Reading an antibody interface with a HicA family toxin

The target is a HicA family toxin from a type II toxin-antitoxin system of Cyanophyceae: MPKKIRELKQMLRKAGFIQKPGKGSHTNWTHFLYSGRVTVSGKDKTDAKPYQEKEVIKAIQEVSRKQENEEN

The starting binder is an antibody Fv: VH: QVQLVQSGAEVKKPGSSVKVSCKASGGSFSNSIFSWVRQAPGQGLEYLGEVDPNLGYINYNKKFKGRVTITADKSTSTAYMELSSLRSEDTAVYYCARGIRTRRSSVPALAYWGQGTMVTVSS VL: DVVMTQSPLSLPVTLGQPASISCRSSQSSPFSKLLNSLNWFQQRPGQSPRRLIYKVSNRASGVPDRFSGSGSGTDFTLKISRVEAEDVGVYYCMQDDIDTITFGQGTKLEIK

Co-folded model of the target and the binder:
Amino acid sequence: MPKKIRELKQMLRKAGFIQKPGKGSHTNWTHFLYSGRVTVSGKDKTDAKPYQEKEVIKAIQEVSRKQENEEN
Amino acid sequence: QVQLVQSGAEVKKPGSSVKVSCKASGGSFSNSIFSWVRQAPGQGLEYLGEVDPNLGYINYNKKFKGRVTITADKSTSTAYMELSSLRSEDTAVYYCARGIRTRRSSVPALAYWGQGTMVTVSS
Amino acid sequence: DVVMTQSPLSLPVTLGQPASISCRSSQSSPFSKLLNSLNWFQQRPGQSPRRLIYKVSNRASGVPDRFSGSGSGTDFTLKISRVEAEDVGVYYCMQDDIDTITFGQGTKLEIK
């Protein structure tokens, strides 16, 4: 089943990203270990599109990898 | 240093409500997730829900939907949990716990715990 | 609903000997390793719980190196290499997943 937009936001939050408001239903998510930002659009109760899920997962993986290197 | 100080013990009658406070110090209040966990006498830990004060997200354990209200007040650095329609089965120690995101790393939820608040529900 | 099952529920151990506690989740979460989803907590008699292990295998600050965590998928283990008197208490695993947090039943560690 596809993730809900709310679930993608929860993943980002728990991975340490900070939400900043965007235009309309957009939210922008930043992390100091992530170059750039992740934009999540759509209402919390709606289904996420595949590209949104992929982008969120990629961002979390990048941050997790960089955190592992710093903790070593 | 991170510290969570909870309000004092309560004795309540069935059908009433209780509101437990959790005053946080140390770290950024807004970069935190506050969680509530209870423990009935001789029993294990049970999650009630959580709040992110900055994002306004609140999650509840579905078992308690409709009876638990979780809030946060940034101005006083205090998180709250209110449980309504109390029953004798709600007798437990209620803990607040905190995860803090720092600039260099994430600290997962429930990294720091308050001292607990005993709530006794009896006739 | 996710169910976290610990084994054993009661663990008597001789001082200085190793101890091992298992935790199994009823569902595999593809995000458990990404989201710090598996944790271990210790609750000494009369105290609040404290976190021992996060992200499956990372020791929290101030936790002695005799504690270690391992596992993947649905099966996780907490090990204590040499049990000390201060280790008496109840140990809980916990999965932090999307929109929910679930604890195991607890394992009571006692000195024989």

Numbering is sequential along each chain. Binder residues carry VH or VL, and residues without a prefix belong to the target. All structures and binding outcomes here are computed, and none comes from an assay.

The site centres on a target helix bearing Arg6, Glu7, Gln10, Met11, Arg13 and Lys14. VH also reaches Gln19 on a strand and Phe32 in a loop, while VL meets Ile60 and Gln61 on another helix. Each step alters the template, meaning the best design so far.

What happens with histidine in place of VH Arg104, a CDR-H3 residue resting against Phe32? Predicted affinity is about the same, and the template stays. The histidine only grazes Phe32 and Gln67, while VH Tyr57 gains contact with Arg6 and VL Asp99 loses its salt bridge there. Close packing by this arginine seems dispensable in this design.

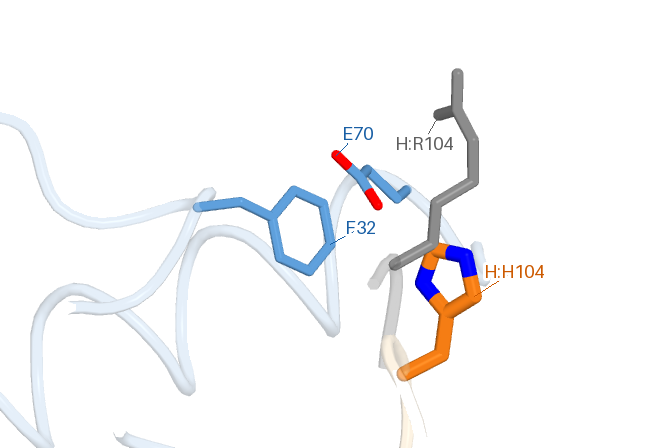
Histidine (orange) in place of VH Arg104 (gray), with target Phe32 and Glu70 in blue. The close-ups each come from a single predicted structure, whose polar contacts are dashed; the text follows the consensus of the predictions, so the two can differ.

VH Asp52, in CDR-H2, lies against Arg13 and forms a salt bridge with it. How does tryptophan fare in its place? The variant is far less likely to bind, by the model. It yields no reliable pose, so its contacts are unknown, but losing the charge pair and crowding the site with a large ring are both plausible causes.

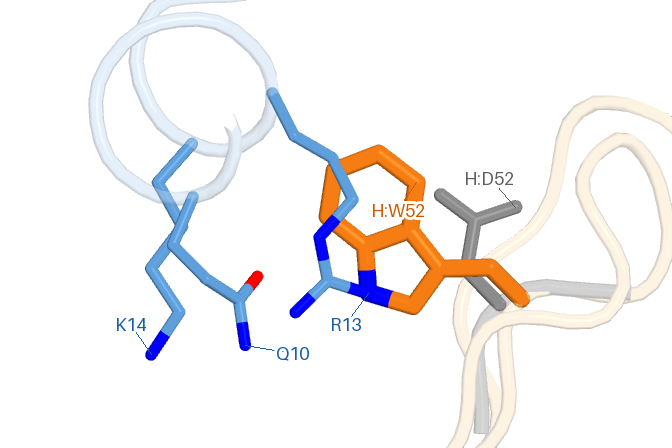
Tryptophan in place of VH Asp52, laid onto the earlier design's pose beside Gln10, Arg13 and Lys14.

VH Ile33 in CDR-H1 leans on Arg13, and VH Leu55 in CDR-H2 touches Arg13, Gln19 and Trp29. What follows from tyrosine in place of the first and aspartate in place of the second? Predicted affinity rises, and the pair enters the template. VH Asp55 forms a salt bridge with Arg13 and touches Gln19, while VH Tyr33 only brushes Arg13 and Lys14. Nearby, VH Glu50 gives up its bridge to Arg13, VH Asn54 gains a hydrogen bond to the Gln19 backbone, and VH Tyr57 replaces VH Asn59 in bonding to Gln10. The new charge pair may help, though neither substitution is tested alone.

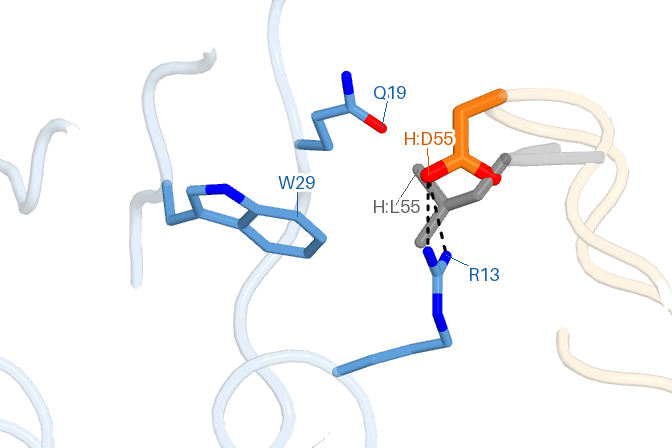
Aspartate in place of VH Leu55, with Arg13, Gln19 and Trp29.

In CDR-L3, VL Asp99 pairs with Arg6 but sits near the similarly charged Glu7. What does tryptophan do in its place? Predicted affinity hardly moves, so the aspartate stays. The ring lies against Arg6, Glu7 and Gln10, and this packing, with less repulsion, may offset the lost salt bridge.

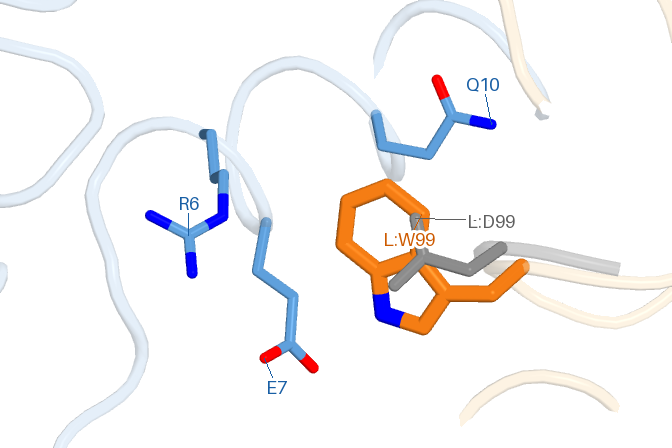
Tryptophan in place of VL Asp99, with Arg6, Glu7 and Gln10.

What about serine in place of VH Arg103, which grazes Phe32, together with phenylalanine in place of VL Leu35, which contacts Lys14 and Ala15 from CDR-L1? This variant underperforms in silico. The serine still grazes Phe32, and the phenylalanine meets Ala15 and Ile60 rather than Lys14. The ring may fit less well than leucine, but the lost arginine could also matter.

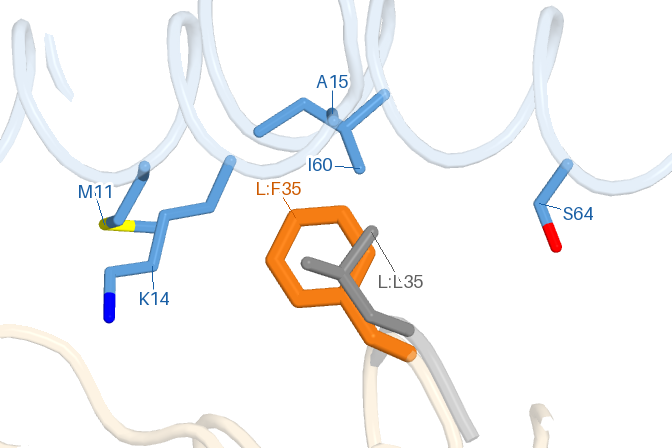
Phenylalanine in place of VL Leu35, with Met11, Lys14, Ala15, Ile60 and Ser64.

VH Asn54 bonds to the Gln19 backbone, and VH Ser106 in CDR-H3 skims Gly16, His31, Phe32 and Gln67. How does the complex respond to glycine and proline in their respective places? The pair is predicted to destabilize it. The glycine makes no lasting contact and the proline skims only Gln67, although VH Tyr33 gains packing against Lys14. The missing hydrogen bond or altered flexibility in either loop could be responsible.

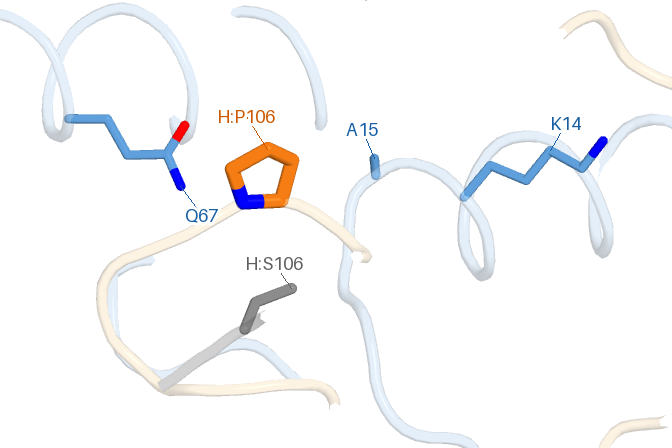
Proline in place of VH Ser106, with the old binder laid onto the new pose near Lys14, Ala15 and Gln67.

Suppose histidine goes in place of VH Tyr33, which brushes Arg13 and Lys14, and tyrosine in place of VH Thr102, a CDR-H3 residue with no stable target contact. What results? Predicted affinity is higher, and both substitutions are carried forward. Their own contacts do not explain it, since the histidine only brushes Arg13 and the tyrosine finds no steady partner. VH Arg103 and VH Arg104 now settle against Phe32, while hydrogen bonds to the Phe17 and Gln19 backbones are lost, so the benefit may come indirectly through the shape of CDR-H3.

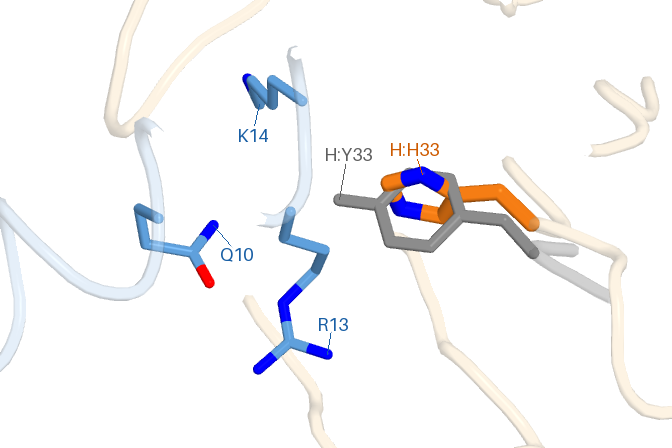
Histidine in place of VH Tyr33, with Gln10, Arg13 and Lys14.

VH Asp55 pairs with Arg13 and touches Gln19, and VH Arg103 now rests on Phe32. What comes of serine in place of the aspartate and tyrosine in place of the arginine? Predicted affinity falls. The tyrosine keeps the Phe32 contact, while the serine touches Arg13 and Gly16 and bonds to the Arg13 backbone. The binder shifts, and VL loses packing on Lys14 and Ala15, suggesting that the salt bridge may help hold the pose.

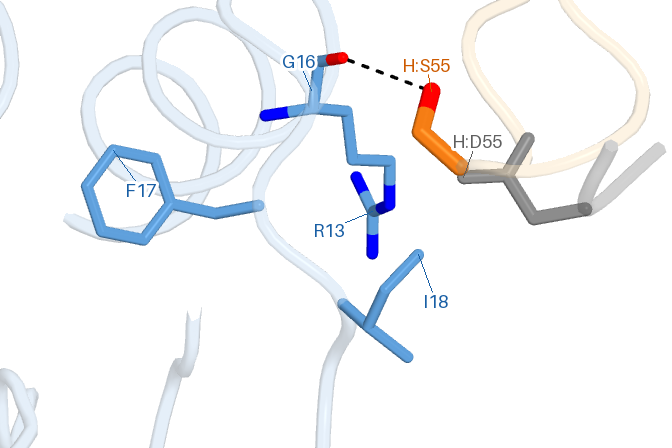
Serine in place of VH Asp55, with the old binder laid onto the new pose near Arg13, Gly16, Phe17 and Ile18.

VH His33 makes only glancing contact with Arg13. What does isoleucine, the starting residue, do in its place? It outperforms histidine in silico and joins the template. The isoleucine packs against Arg13, and VH Asn54 regains its bond to the Gln19 backbone. A branched nonpolar side chain probably suits the hydrocarbon stretch of the arginine better than histidine does.

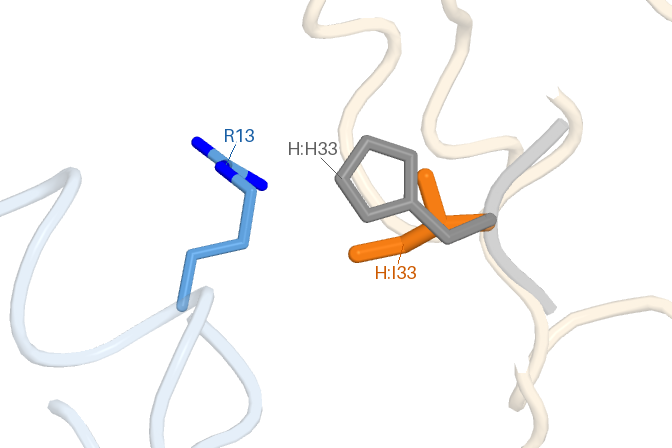
Isoleucine in place of VH His33, with Arg13.

How does the design fare with asparagine in place of VH Asp55, the partner of Arg13 and Gln19, and tryptophan in place of VH Arg103, beside Phe32? Predicted affinity is much lower. The tryptophan still meets Phe32, and the asparagine touches Arg13 and bonds to the Arg13 and Phe17 backbones. The pose moves, however, and Arg13 loses its salt bridges to VH positions 52 and 55 along with its packing against VH Ile33. Removing the charge is a likely cause, though the tryptophan may contribute.

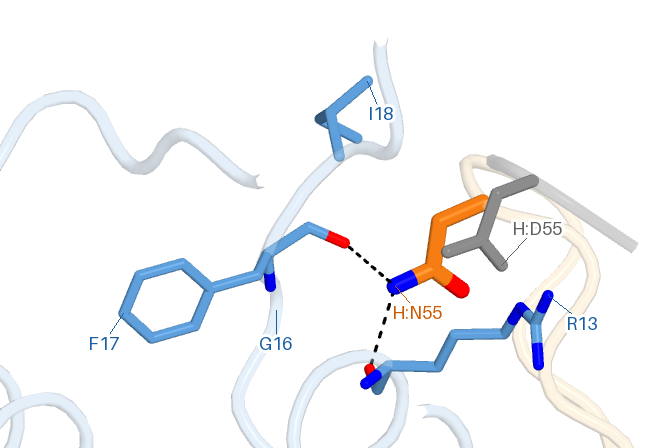
Asparagine in place of VH Asp55, with the old binder laid onto the new pose near Arg13, Gly16, Phe17 and Ile18.

What if glycine goes in place of both VH Asp52, which pairs with Arg13, and VH Ser106, which skims Gln67 and Glu68? By the model, the variant is less likely to bind. VH Gly52 holds no contact, and VH Gly106 skims Gln67. The binder shifts, and VH Asp55 and VH Ile33 lose their bridge and packing with Arg13. The contacts around this arginine appear to depend on each other, although a looser CDR-H3 could share the blame.

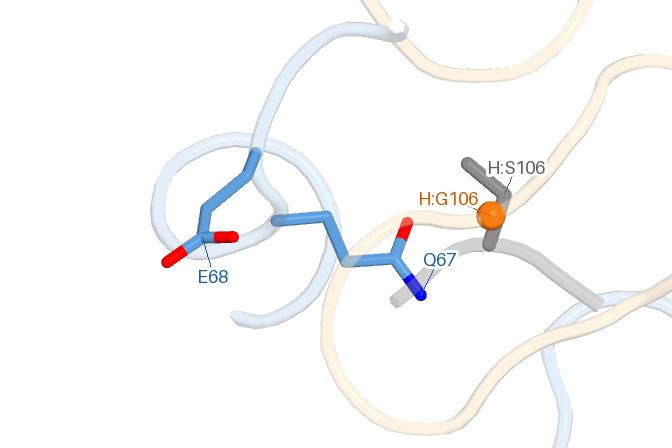
Glycine in place of VH Ser106, with Gln67 and Glu68.

VH Arg101 in CDR-H3 lies against Gly16 and Ile18, close to the positive Arg13, while VL Asn58 in CDR-L2 just reaches Asn69. What is the effect of glutamine in place of the first and aspartate in place of the second? Predicted affinity falls sharply, and no dependable pose emerges. The arginine's packing may be worth more than its repulsion costs, but this step cannot separate the two substitutions.

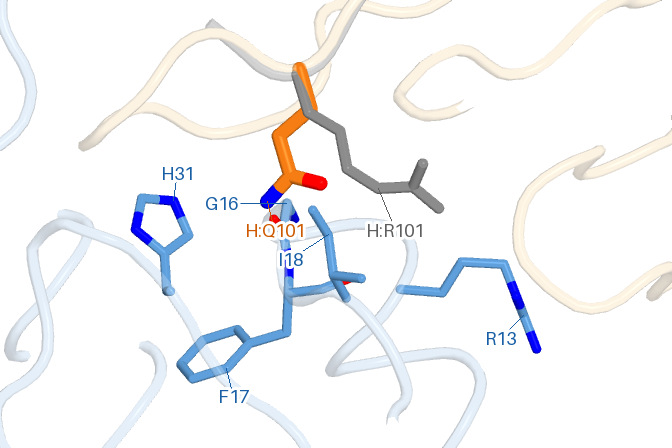
Glutamine in place of VH Arg101, laid onto the earlier design's pose beside Arg13, Gly16, Phe17, Ile18 and His31.

VH Asp55 bridges to Arg13, and VL Asp99 to Arg6. What happens with threonine and glutamine in their respective places? The variant underperforms by a wide margin in silico. The threonine only grazes Gln10 and Arg13, and the glutamine Lys3 and Glu7. VH also loses its isoleucine packing on Arg13 and hydrogen bonds to Gln19 and Gln10. Since VL position 99 tolerates tryptophan, the threonine is the likelier cause.

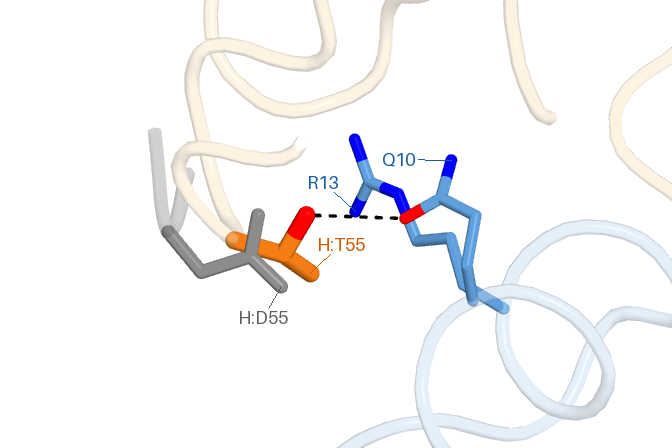
Threonine in place of VH Asp55, with the old binder laid onto the new pose near Gln10 and Arg13.

And serine alone in place of VL Asp99, next to Arg6 and Glu7? Predicted affinity is essentially level, and the template is unchanged. The serine has no steady contact, and the backbone of VL Asp97 loses a hydrogen bond to Lys14. The attraction of VL Asp99 to Arg6 and its repulsion from Glu7 may roughly cancel.

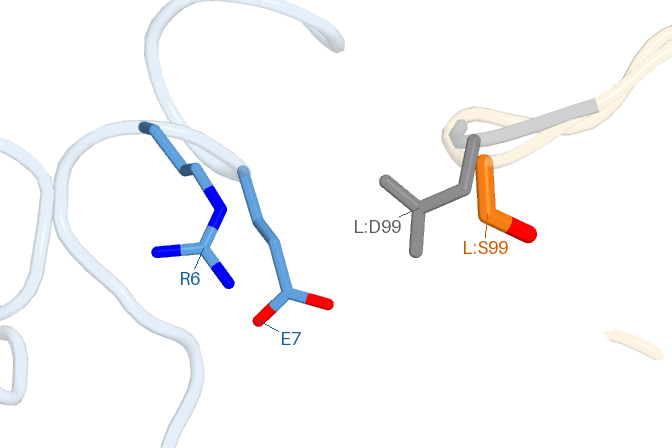
Serine in place of VL Asp99, with Arg6 and Glu7.

VH Ser106 skims Gln67 and Glu68, while the framework residue VL Tyr54 lies against Glu70 and bonds to its backbone. How do histidine in place of the serine and asparagine in place of the tyrosine compare? They roughly match the template in silico and are not kept. The histidine meets Gly16 and VH Asn31 reaches Ile18, but the new asparagine has no stable partner, and other links to Glu68 and Glu70 disappear. Either gains balance losses, or the target's tail contributes little.

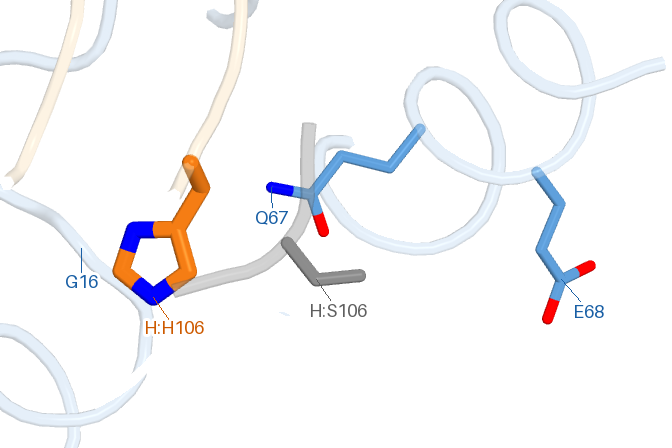
Histidine in place of VH Ser106, with Gly16, Gln67 and Glu68.

In CDR-H2, VH Tyr57 bonds to Gln10 and packs against it and Arg13. What does arginine do there, alongside lysine in place of VH Arg103 at Phe32? The variant is about as likely to bind, by the model, so the template stands. The lysine keeps the Phe32 contact. The new arginine touches Arg13, bonds to Gln19 and pairs with Asp44, gains perhaps offset by its closeness to the positive Lys9 and Arg13.

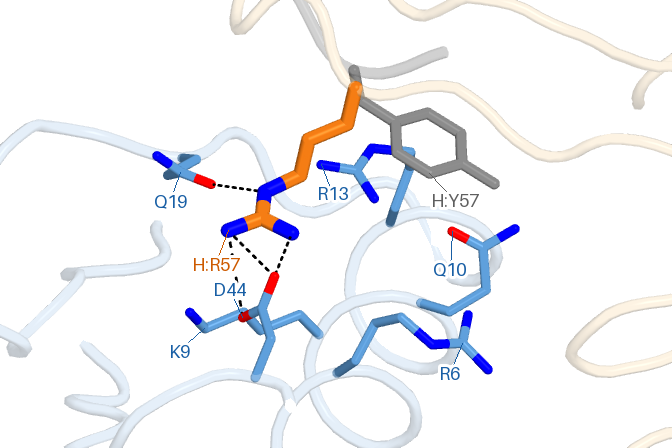
Arginine in place of VH Tyr57, with Arg6, Lys9, Gln10, Arg13, Gln19 and Asp44.

VH Ile33 leans on Arg13, and VL Ile98 in CDR-L3 on Glu7, Gln10 and Met11. What follows from aspartate in place of the first and arginine in place of the second? They are predicted to destabilize the complex greatly. The aspartate finds no lasting contact. The arginine pairs with Glu7 and retains Gln10, but leaves Met11 and approaches the positive Lys3, while CDR-H3 loses its packing on Phe32. Lost nonpolar contact at either position could explain the result.

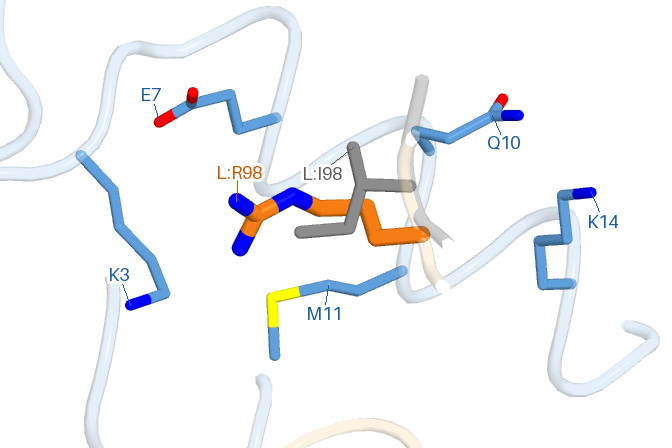
Arginine in place of VL Ile98, with Lys3, Glu7, Gln10, Met11 and Lys14.

What does asparagine do on its own in place of VH Asp55, which pairs with Arg13 and touches Gln19? Predicted affinity is far lower. The asparagine touches and bonds to Gln19, but the salt bridge is gone, as is the bond from VH Tyr57 to Gln10. Because the two side chains are nearly the same shape, the negative charge is probably what matters.

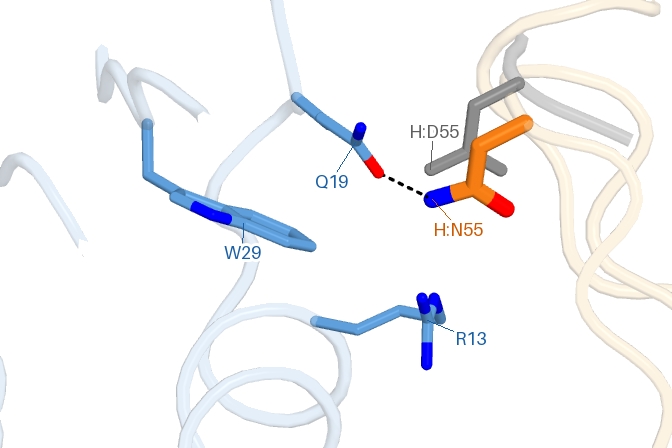
Asparagine in place of VH Asp55, with Arg13, Gln19 and Trp29.

The best design overall is the template formed when VH Ile33 returns: VH: QVQLVQSGAEVKKPGSSVKVSCKASGGSFSNSIFSWVRQAPGQGLEYLGEVDPNDGYINYNKKFKGRVTITADKSTSTAYMELSSLRSEDTAVYYCARGIRYRRSSVPALAYWGQGTMVTVSS VL: DVVMTQSPLSLPVTLGQPASISCRSSQSSPFSKLLNSLNWFQQRPGQSPRRLIYKVSNRASGVPDRFSGSGSGTDFTLKISRVEAEDVGVYYCMQDDIDTITFGQGTKLEIK

It differs from the start by aspartate in place of VH Leu55 and tyrosine in place of VH Thr102. It far outperforms the start in silico, and its interface is predicted with moderate confidence.

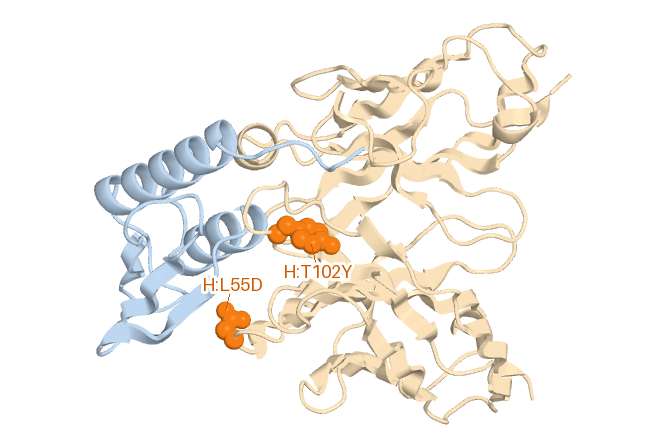
The whole final complex, with the target pale blue, the binder pale orange and side chains that differ from the start as orange spheres.

Above all, the predictions favor a binder that surrounds Arg13, with aspartates at VH positions 52 and 55 and isoleucine rather than histidine at VH position 33. Beside these, VH Asn54 and VH Tyr57 supply hydrogen bonds to Gln19 and Gln10. The favored design also keeps aliphatic VL Leu35 and VL Ile98 against the helix, VL Asp96 paired with Lys14, VH Arg101 over Gly16 and Ile18, and CDR-H3 against Phe32, though their separate contributions are unresolved, as is that of VH Tyr102.

There is more freedom at VL position 99, and apparently at VH position 57 and along the target's tail. The predictions argue against neutral or bulky replacements for either aspartate at Arg13, even one as similar as asparagine at VH position 55, and against trading both packing isoleucines, VH Ile33 and VL Ile98, for charged residues just because opposite charges lie nearby.